Researcher: The target is an enoyl-CoA hydratase from the Terrabacteria group, possibly just one domain of it. The site is a patch of helices and loops, and the binder is a nanobody, numbered sequentially along its chain.

Target: MQLKPGDHASLSKTITPEDVAEFARITSDTNPLHLDEEYAKQTRFGGRIVHGMLGASLISAVIGTALGGPIYLGQTLKFVKPIRIGETITATAEVIAVREDKHIVTLKTIVTNERGEEVIVGEATVLPI

Starting nanobody: QVQLQESGGGLVQAGGSLRLSCAASGTTLIINLMGWYRQAPGKERELVAGIDLGGITMYADSVKSRFTISRDNAKNTVYLQMNSLKPEDTAVYYCAAIIITRYINKYWGQGTQVTVSS

Predicted complex (target, then binder):
């Protein structure tokens, strides 16, 4: 698959409590902010929030399934807003540059919530197969 | 099947100390988080202290430097050392535990009364 500037794809997922439990179990990220509703209610967040890295993982899914499954080389991430358990989030990746001599592709990557707010922003670099 | 049993509550004069214990039974699973909450009459249950499996602790601001949480993983037991007690610390103290499976499972003890007289 040959990628060119302007090519894009999106993937949406509703983040369930079961997804959060599985992510915590697999990664060992057991921070009570993600797991303990009574604890989280007393933080500035007012309740549990999804692991930022769980939300970001959807970027990998959209690139891998909708943009030809290139080799993933790098990813930058900025966590701008919290994601709530039960929210539907959308990851979008858009080609912004192609390096002709090595075919390395730079993607703008964004995760948005149901209100269209950016919750995660960043860039990916990939190598098409 | 998971049961949490608190002990060590009671009546103490202001400035005194108490040590609460909570033993978990009815499971062979690793308990990822253990902690203490308290509820005074007319108030919501609030976090007092928590400790994860690796020993990372957290405390409510109102109890920092006076209370110390610890755990004995071999005994599945969490402790709360309460020093310099104030009448404002009077509450029912509840043990809580979180076990992570495919689900986040939270368990509560029945509570133990702590009364601090002035």
């Amino acid at each position: 698959m040959q990628l060119k500037p302007g090519d894009h794809a999106s993937l949406s997922k509703t983040i369930t409590p079961e997804d959060v439990a599985e992510f915590a179990r697999i990664t060992s990220d057991t921070n009570p902010l993600h797991l303990d509703e009574e604890y989280a209610k007393q933080t500035r967040f007012g309740g549990r929030i999804v692991h930022g890295m769980l939300g970001a993982s959807l970027i990998s899914a959209v690139i891998g399934t909708a943009l030809g499954g290139p080799i993933y080389l790098g990813q930058t991430l900025k966590f701008v807003k919290p994601i709530r358990i039960g929210e539907t989030i959308t990851a979008t990746a858009e080609v912004i540059a192609v390096r002709e001599d090595k075919h390395i592709v730079t993607l703008k990557t964004i995760v948005t919530n149901e209100r269209g707010e950016e919750v995660i922003v960043g860039e990916a670099t990939v190598l098409p197969i | 099947q998971v049961q949490l049993q608190e002990s060590g509550g009671g009546l103490v004069q202001a400035g005194g100390s108490l040590r609460l214990s909570c033993a978990a039974s009815g499971t062979t699973l690793i308990i990822n988080l253990m902690g203490w909450y308290r509820q005074a009459p007319g108030k919501e249950r609030e976090l007092v202290a928590g400790i994860d499996l690796g020993g990372i602790t957290m405390y409510a601001d109102s109890v920092k430097s006076r209370f110390t949480i610890s755990r004995d993983n071999a005994k599945n037991t969490v402790y709360l050392q309460m020093n310099s007690l104030k009448p404002e610390d009077t509450a029912v103290y509840y043990c809580a535990a979180i076990i992570i499976t495919r689900y986040i499972n939270k368990y509560w003890g029945q509570g133990t009364q702590v009364t601090v007289s002035s």

How do they meet?

Modeller: The nanobody's CDR3 covers the target's A21, R25 and L35 and pairs with its acidic D36 and E38. CDR1, CDR2 and the framework lie against the target's P32 and Y39. All structures and binding changes here are predictions, not measurements.

Researcher: Rate I98T, I100L and I104V together, all in CDR3, for affinity.

Modeller: Negative, most likely. Originally I98 rests against the target's D36, I100 against its A21, R25, T30 and L35, and I104 against its A21 and L35. The variant has no reliable pose. Trimming positions 98 and 104 may loosen the fit, but the substitutions can't be judged separately.

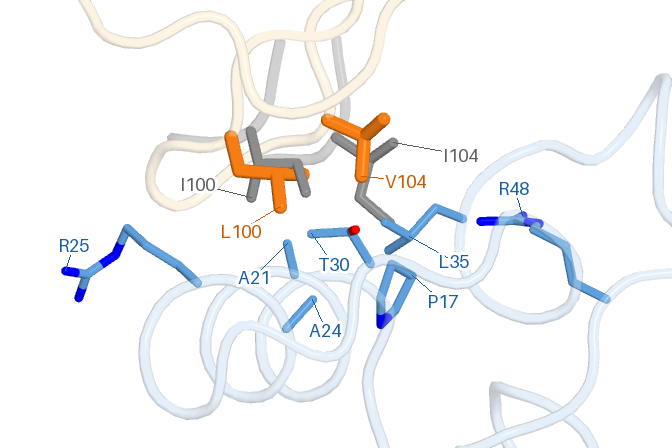
I100L and I104V near target A21, R25 and L35, with old side chains gray, new ones orange and target residues blue. Dashes in these pictures mark polar contacts in a single prediction; only those that persist from model to model count as bonds in the text.

Researcher: Is I100D alone expected to enhance or reduce affinity?

Modeller: It is expected to reduce it, and the binding pose becomes uncertain. Aspartate might seem a partner for the target's R25, but it probably loses nonpolar contact with A21 and L35 and is costly to bury.

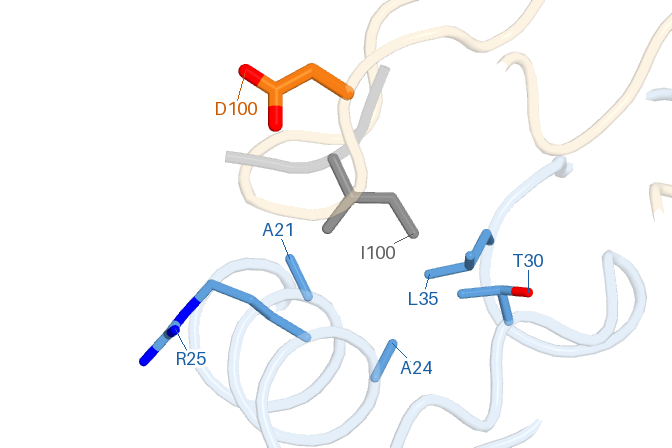
I100D beside target A21, R25, T30 and L35.

Researcher: Do M58Y, I98K and I100V leave binding intact?

Modeller: No, they are predicted to impair it. M58, in CDR2, lies against the target's P32 and Y39, but the variant can't be placed with confidence. Nothing shows lysine pairing with the target's D36, and valine may be too short at 100. The starting design remains the current lead.

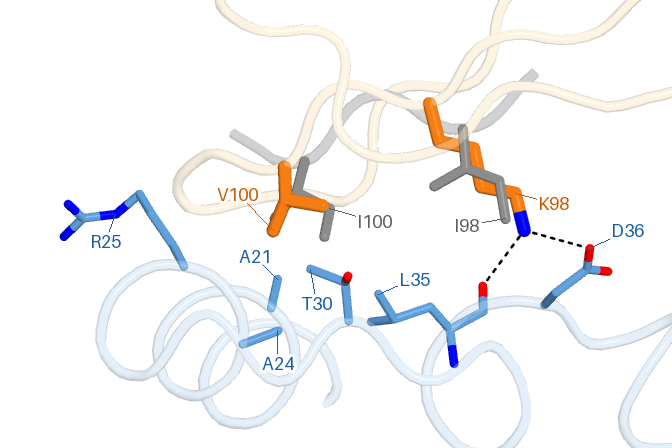
I100V and I98K with target A21, R25, L35 and D36.

Researcher: If L33I in CDR1, with D52N and M58Y in CDR2, were the only differences, would binding remain the same?

Modeller: No, predicted binding would increase, and this becomes the current lead. I33 keeps leucine's contact with the target's P32. N52 brushes the target's T30, where aspartate had no steady contact. Y58 meets the same P32 and Y39 as methionine, and a ring plausibly suits those cyclic side chains, though the credit belongs to the set.

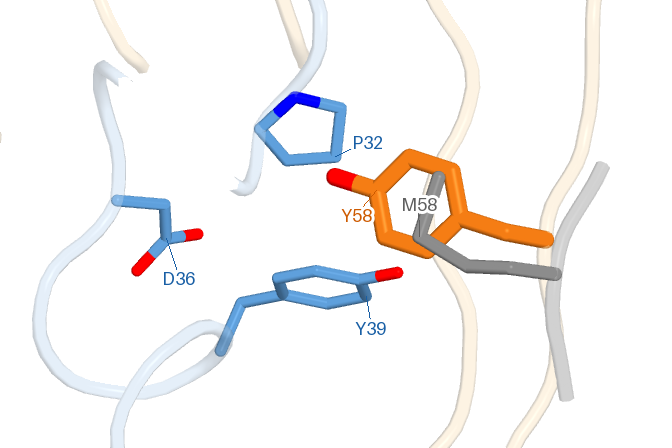
M58Y beside target P32, D36 and Y39.

Researcher: How would you rate Y58D with R102K and I104V in CDR3?

Modeller: Probably negative for affinity, with no dependable pose. R102 only grazes the target's E18 and A21, and lysine keeps its charge. Likelier causes are losing the ring against the target's P32 and Y39, or shortening I104 beside its A21 and L35.

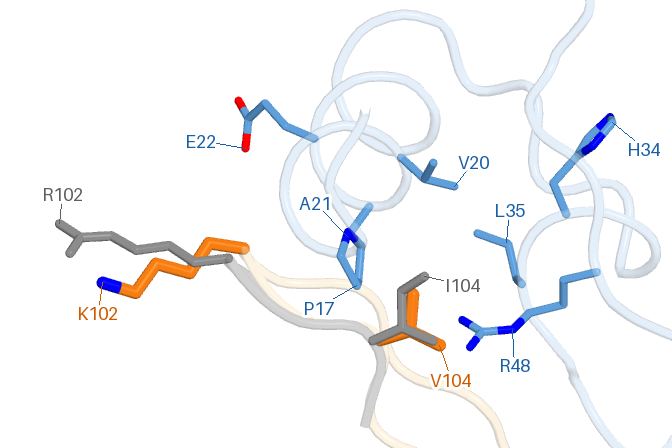
I104V and R102K near target P17, V20, A21 and L35.

Researcher: Should I100D with K106Q, also in CDR3, enhance or reduce affinity?

Modeller: A large reduction is expected, and no clear pose emerges. The current lead's K106 forms salt bridges with the target's D36 and E38, which neutral glutamine cannot do. But I100D is unfavorable alone in the starting design, so the lysine's share is unknown.

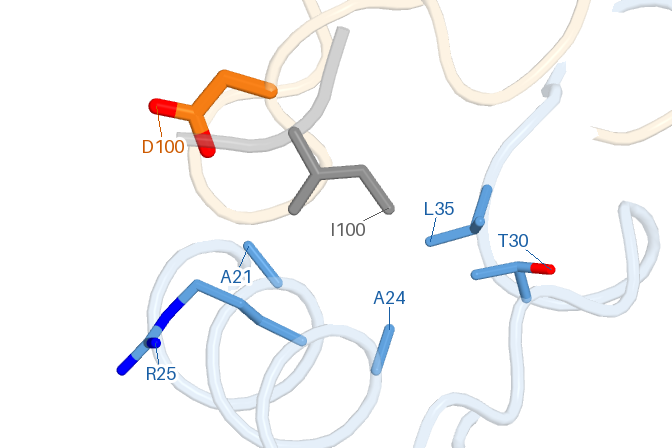
I100D, laid onto the earlier design's pose, near target A21, R25 and L35.

Researcher: Does I100T leave binding intact?

Modeller: No, it severely impairs predicted binding and leaves the pose unresolved. Threonine is branched like isoleucine, but shorter and polar. Even without a charge, it seems a poor match for the target's A21, L35 and the hydrocarbon stem of R25.

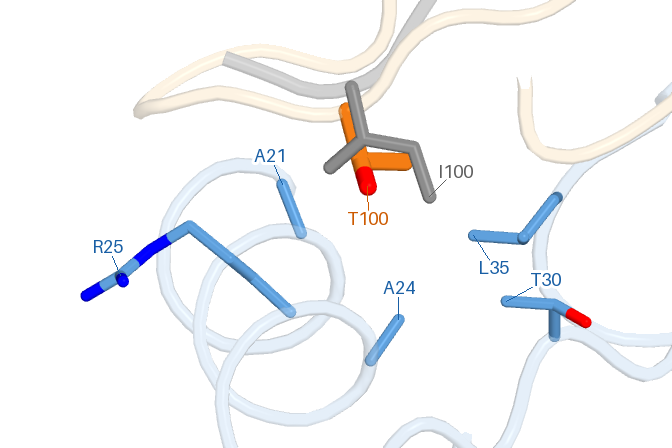
I100T beside target A21, R25 and L35.

Researcher: With Y58G, I100V and, in CDR3, Y103S, would binding stay the same?

Modeller: No, it is predicted to fall sharply, without a trustworthy pose. All three shrink side chains that touch the target: Y58 at its P32 and Y39, I100 at its A21, R25 and L35, and Y103 at its E18. Those losses need not matter equally.

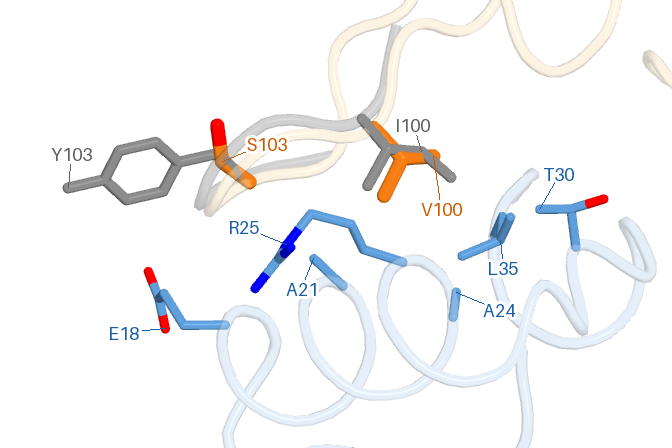
I100V and Y103S with target E18, A21, R25 and L35.

Researcher: Rate I98W, R102K and K106N.

Modeller: Strongly negative for affinity, most likely, and the pose is uncertain. Tryptophan may crowd the space where I98 meets the target's D36, while asparagine removes the charge K106 offers to D36 and E38. Either seems a likelier cause than the mild swap at 102.

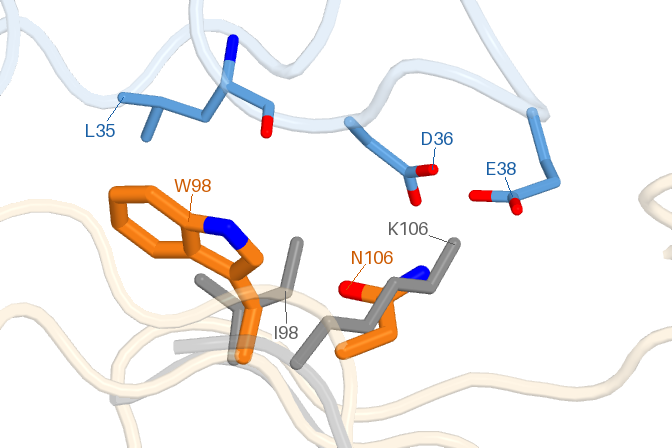
I98W and K106N, laid onto the earlier design's pose, near target L35, D36 and E38.

Researcher: Is L53A, in CDR2, expected to be enhancing or reducing?

Modeller: Enhancing, by prediction, so it joins the current lead. Neither leucine nor alanine makes steady contact with the target, so the contacts don't explain the gain.

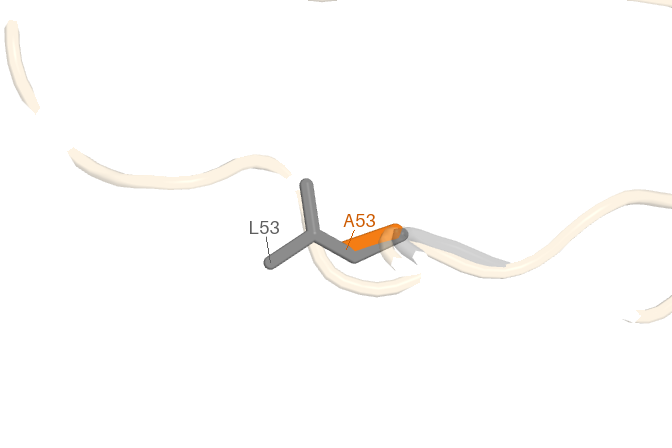
L53A, with no target residue close enough to be drawn.

Researcher: Do I30P and N32D in CDR1, with Y103G, leave binding intact?

Modeller: Yes, they are predicted to improve it, and all are carried forward. Binder position 30 stays off the target, and D32 loses asparagine's faint contact with the target's T30. G103 only skims the target's P17, E18 and A21, where tyrosine leaned on E18.

Elsewhere, binder N52 gains a hydrogen bond to the target's T30, I33 moves from its P32 to L35, and framework Y37 settles against its D36 while losing a bond to the Y39 backbone. Proline and glycine may let the loops seat differently.

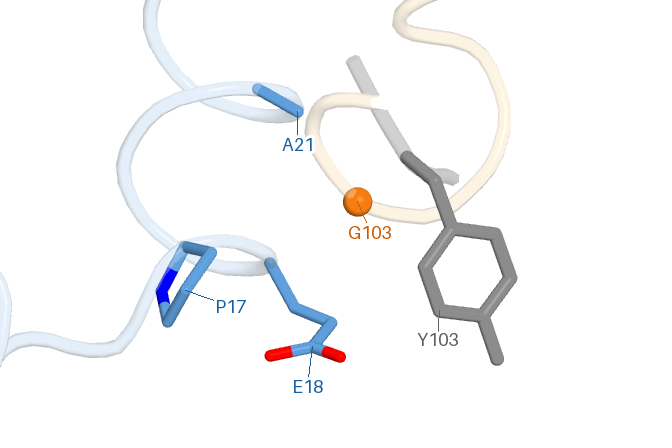
Y103G near target P17, E18 and A21.

Researcher: If I33L, Y58L and G103Y were the only differences, would binding hold?

Modeller: No, predicted binding would drop steeply. L33 adds contact with the target's P32, and Y103 regains its E18. But L58 keeps only P32, giving up tyrosine's contact with the target's Y39 and hydrogen bond to D36. Binder N52 also loses its bond to the target's T30. The added contacts apparently don't compensate.

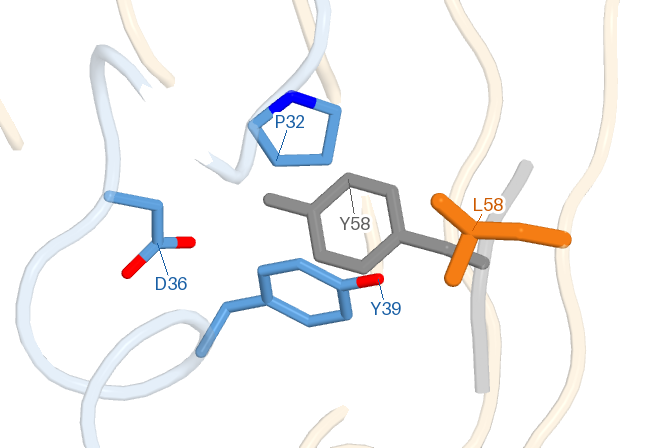
Y58L beside target P32, D36 and Y39.

Researcher: How do you rate I33L, Y58D and R102K?

Modeller: Most likely very negative for affinity. L33 again reaches the target's P32 and L35, and K102 grazes its E18, where arginine had no steady contact. D58 hydrogen-bonds to the target's Y39 but gives up the ring's packing and bond to D36, and the binder's N52 bond disappears again. This step and the previous one both combine I33L with losing the ring, so either could be responsible.

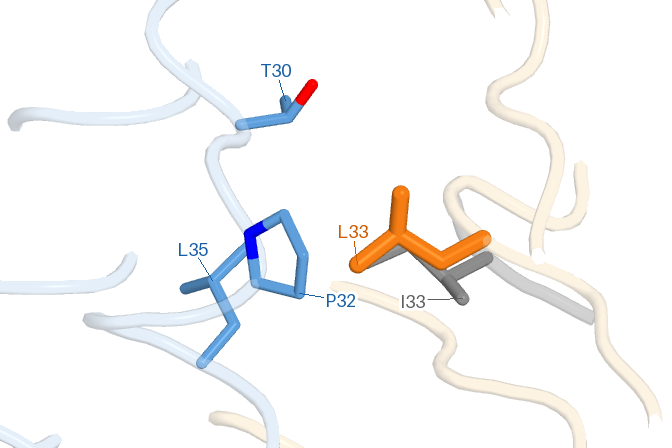
I33L near target T30, P32 and L35.

Researcher: Are Y58H and I100L expected to enhance or reduce affinity?

Modeller: They are expected to enhance it, making a new current lead. H58 loses the hydrogen bond to the target's D36 but keeps a ring against P32 and Y39. L100 lets go of the target's A24 while holding A21, R25 and L35.

The gain may come from neighbors: binder D32 now forms a salt bridge with the target's R25, I33 shifts from its L35 to T30, and framework R45 makes a backbone hydrogen bond with its Q42. Leucine evidently can fit at 100, despite the first step.

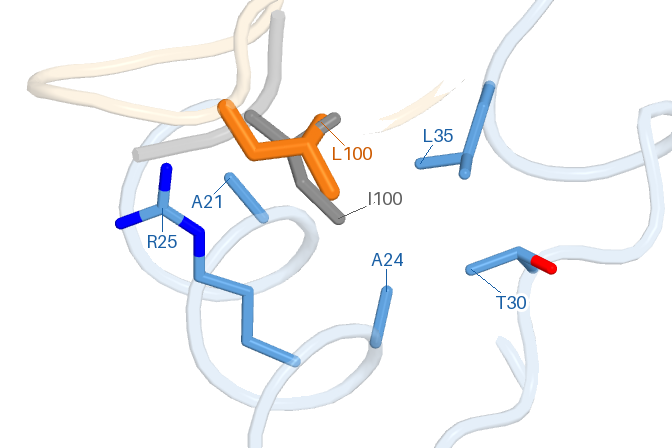
I100L beside target A21, A24, R25, T30 and L35.

Researcher: Do D32M and R102K leave binding intact?

Modeller: No, they are predicted to impair it badly. Binder M32 lies against the target's T30 and cannot replace aspartate's salt bridge with R25. Position 102 just brushes the target's E18 either way, so the lost charge pair is the likelier cause. Binder R45 also loses its bond to the target's Q42.

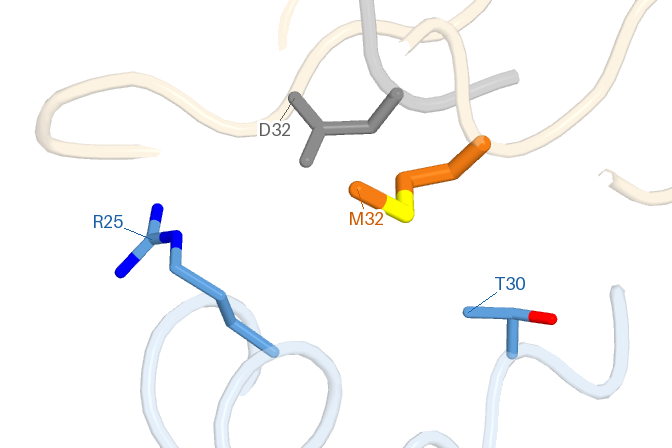
D32M near target R25 and T30.

Researcher: Would binding stay the same with D32P, H58N and G103A?

Modeller: No, a large decrease is predicted. The binder's new proline likewise trades the target's R25 for T30. N58 keeps the target's Y39 but loses its P32, and A103 only grazes its A21. Losing both the salt bridge and the ring plausibly explains the drop.

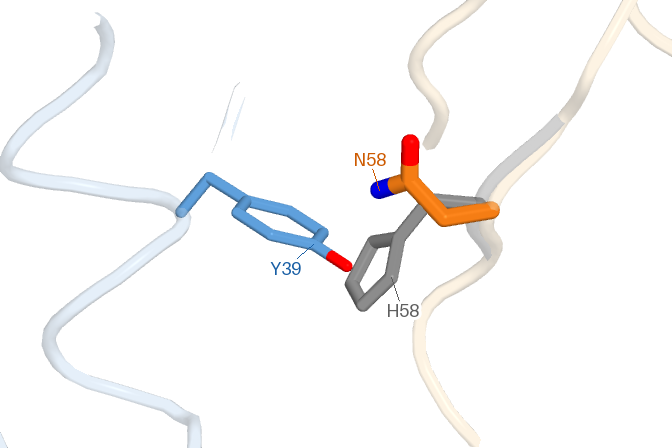
H58N beside target Y39, with the old binder laid onto the new pose.

Researcher: Rate I98N, L100F and I104Y.

Modeller: Strongly negative for affinity, most likely, with no credible pose. The current lead's I104 nestles among the target's P17, V20, A21 and L35, with L100 alongside. Aromatic rings may overfill that space, while asparagine removes nonpolar bulk beside the target's D36.

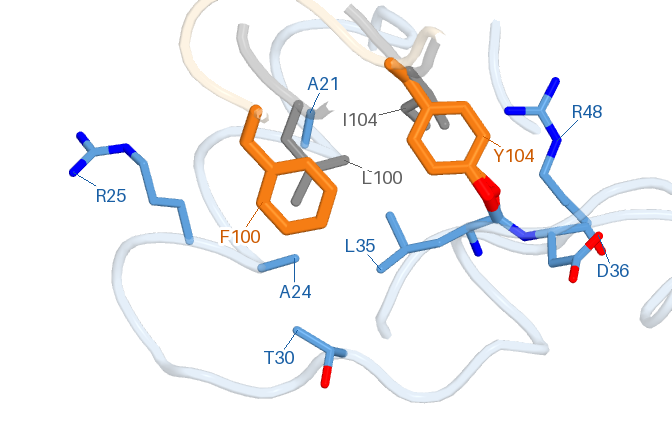
I104Y and L100F near target A21, R25, L35 and D36.

Researcher: Should N52H, L100V and G103A enhance or reduce affinity?

Modeller: They are expected to reduce it greatly. H52 preserves asparagine's hydrogen bond to the target's T30, and A103 keeps only a slight touch on its A21. V100 holds the target's A21 and L35 but no longer reaches R25, and binder D32 loses its salt bridge there too. That suggests the grip on R25 matters, though no substitution is isolated.

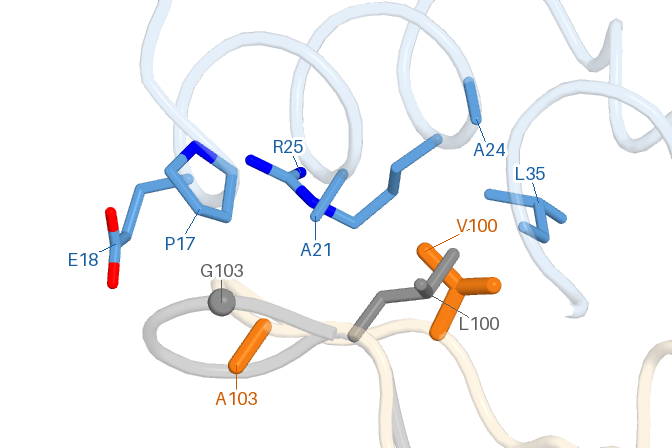
L100V and G103A near target E18, A21, R25 and L35.

Researcher: Which design is best overall?

Modeller: The one reached with Y58H and I100L. Relative to the start, it carries I30P, N32D, L33I, D52N, L53A, M58H, I100L and Y103G. Its predicted binding is far better, and its interface is modelled with confidence.

Final nanobody: QVQLQESGGGLVQAGGSLRLSCAASGTTLPIDIMGWYRQAPGKERELVAGINAGGITHYADSVKSRFTISRDNAKNTVYLQMNSLKPEDTAVYYCAAIILTRGINKYWGQGTQVTVSS

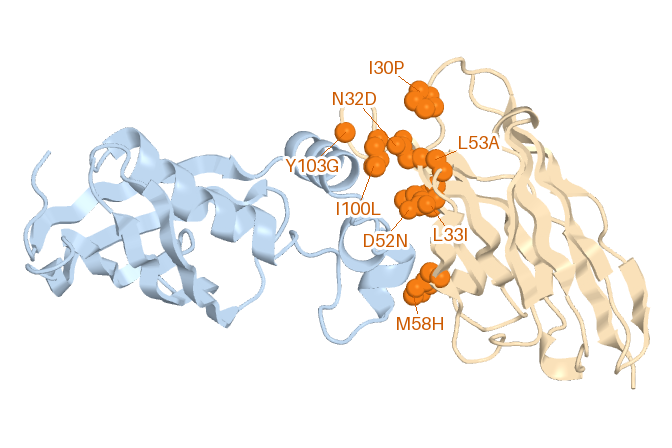
The whole final complex, with the target pale blue, the binder pale orange and side chains that differ from the start as orange spheres.

Researcher: What does this target want from a binder?

Modeller: The predictions favor medium-sized aliphatic side chains over the target's A21 and L35: leucine or isoleucine at binder position 100, and isoleucine at 104. Around the target's R25 they favor the binder's D32 salt bridge and a hydrogen bond from T101, with N52 bonding to the target's T30 and I33 resting against it.

Against the target's P32 and Y39, they favor histidine or tyrosine at 58, beside framework L47. The target's acidic D36 and E38 suit the binder's positive K106, supported by Y37, I98 and W108. Small residues at 53 and 103 accompany gains, for less clear reasons.

The clearest thing to avoid is a short polar or acidic residue at 100. On evidence from combined substitutions, the predictions also disfavor valine or phenylalanine there, replacing I98 or I104, losing the ring at 58, and removing the charge from D32 or K106.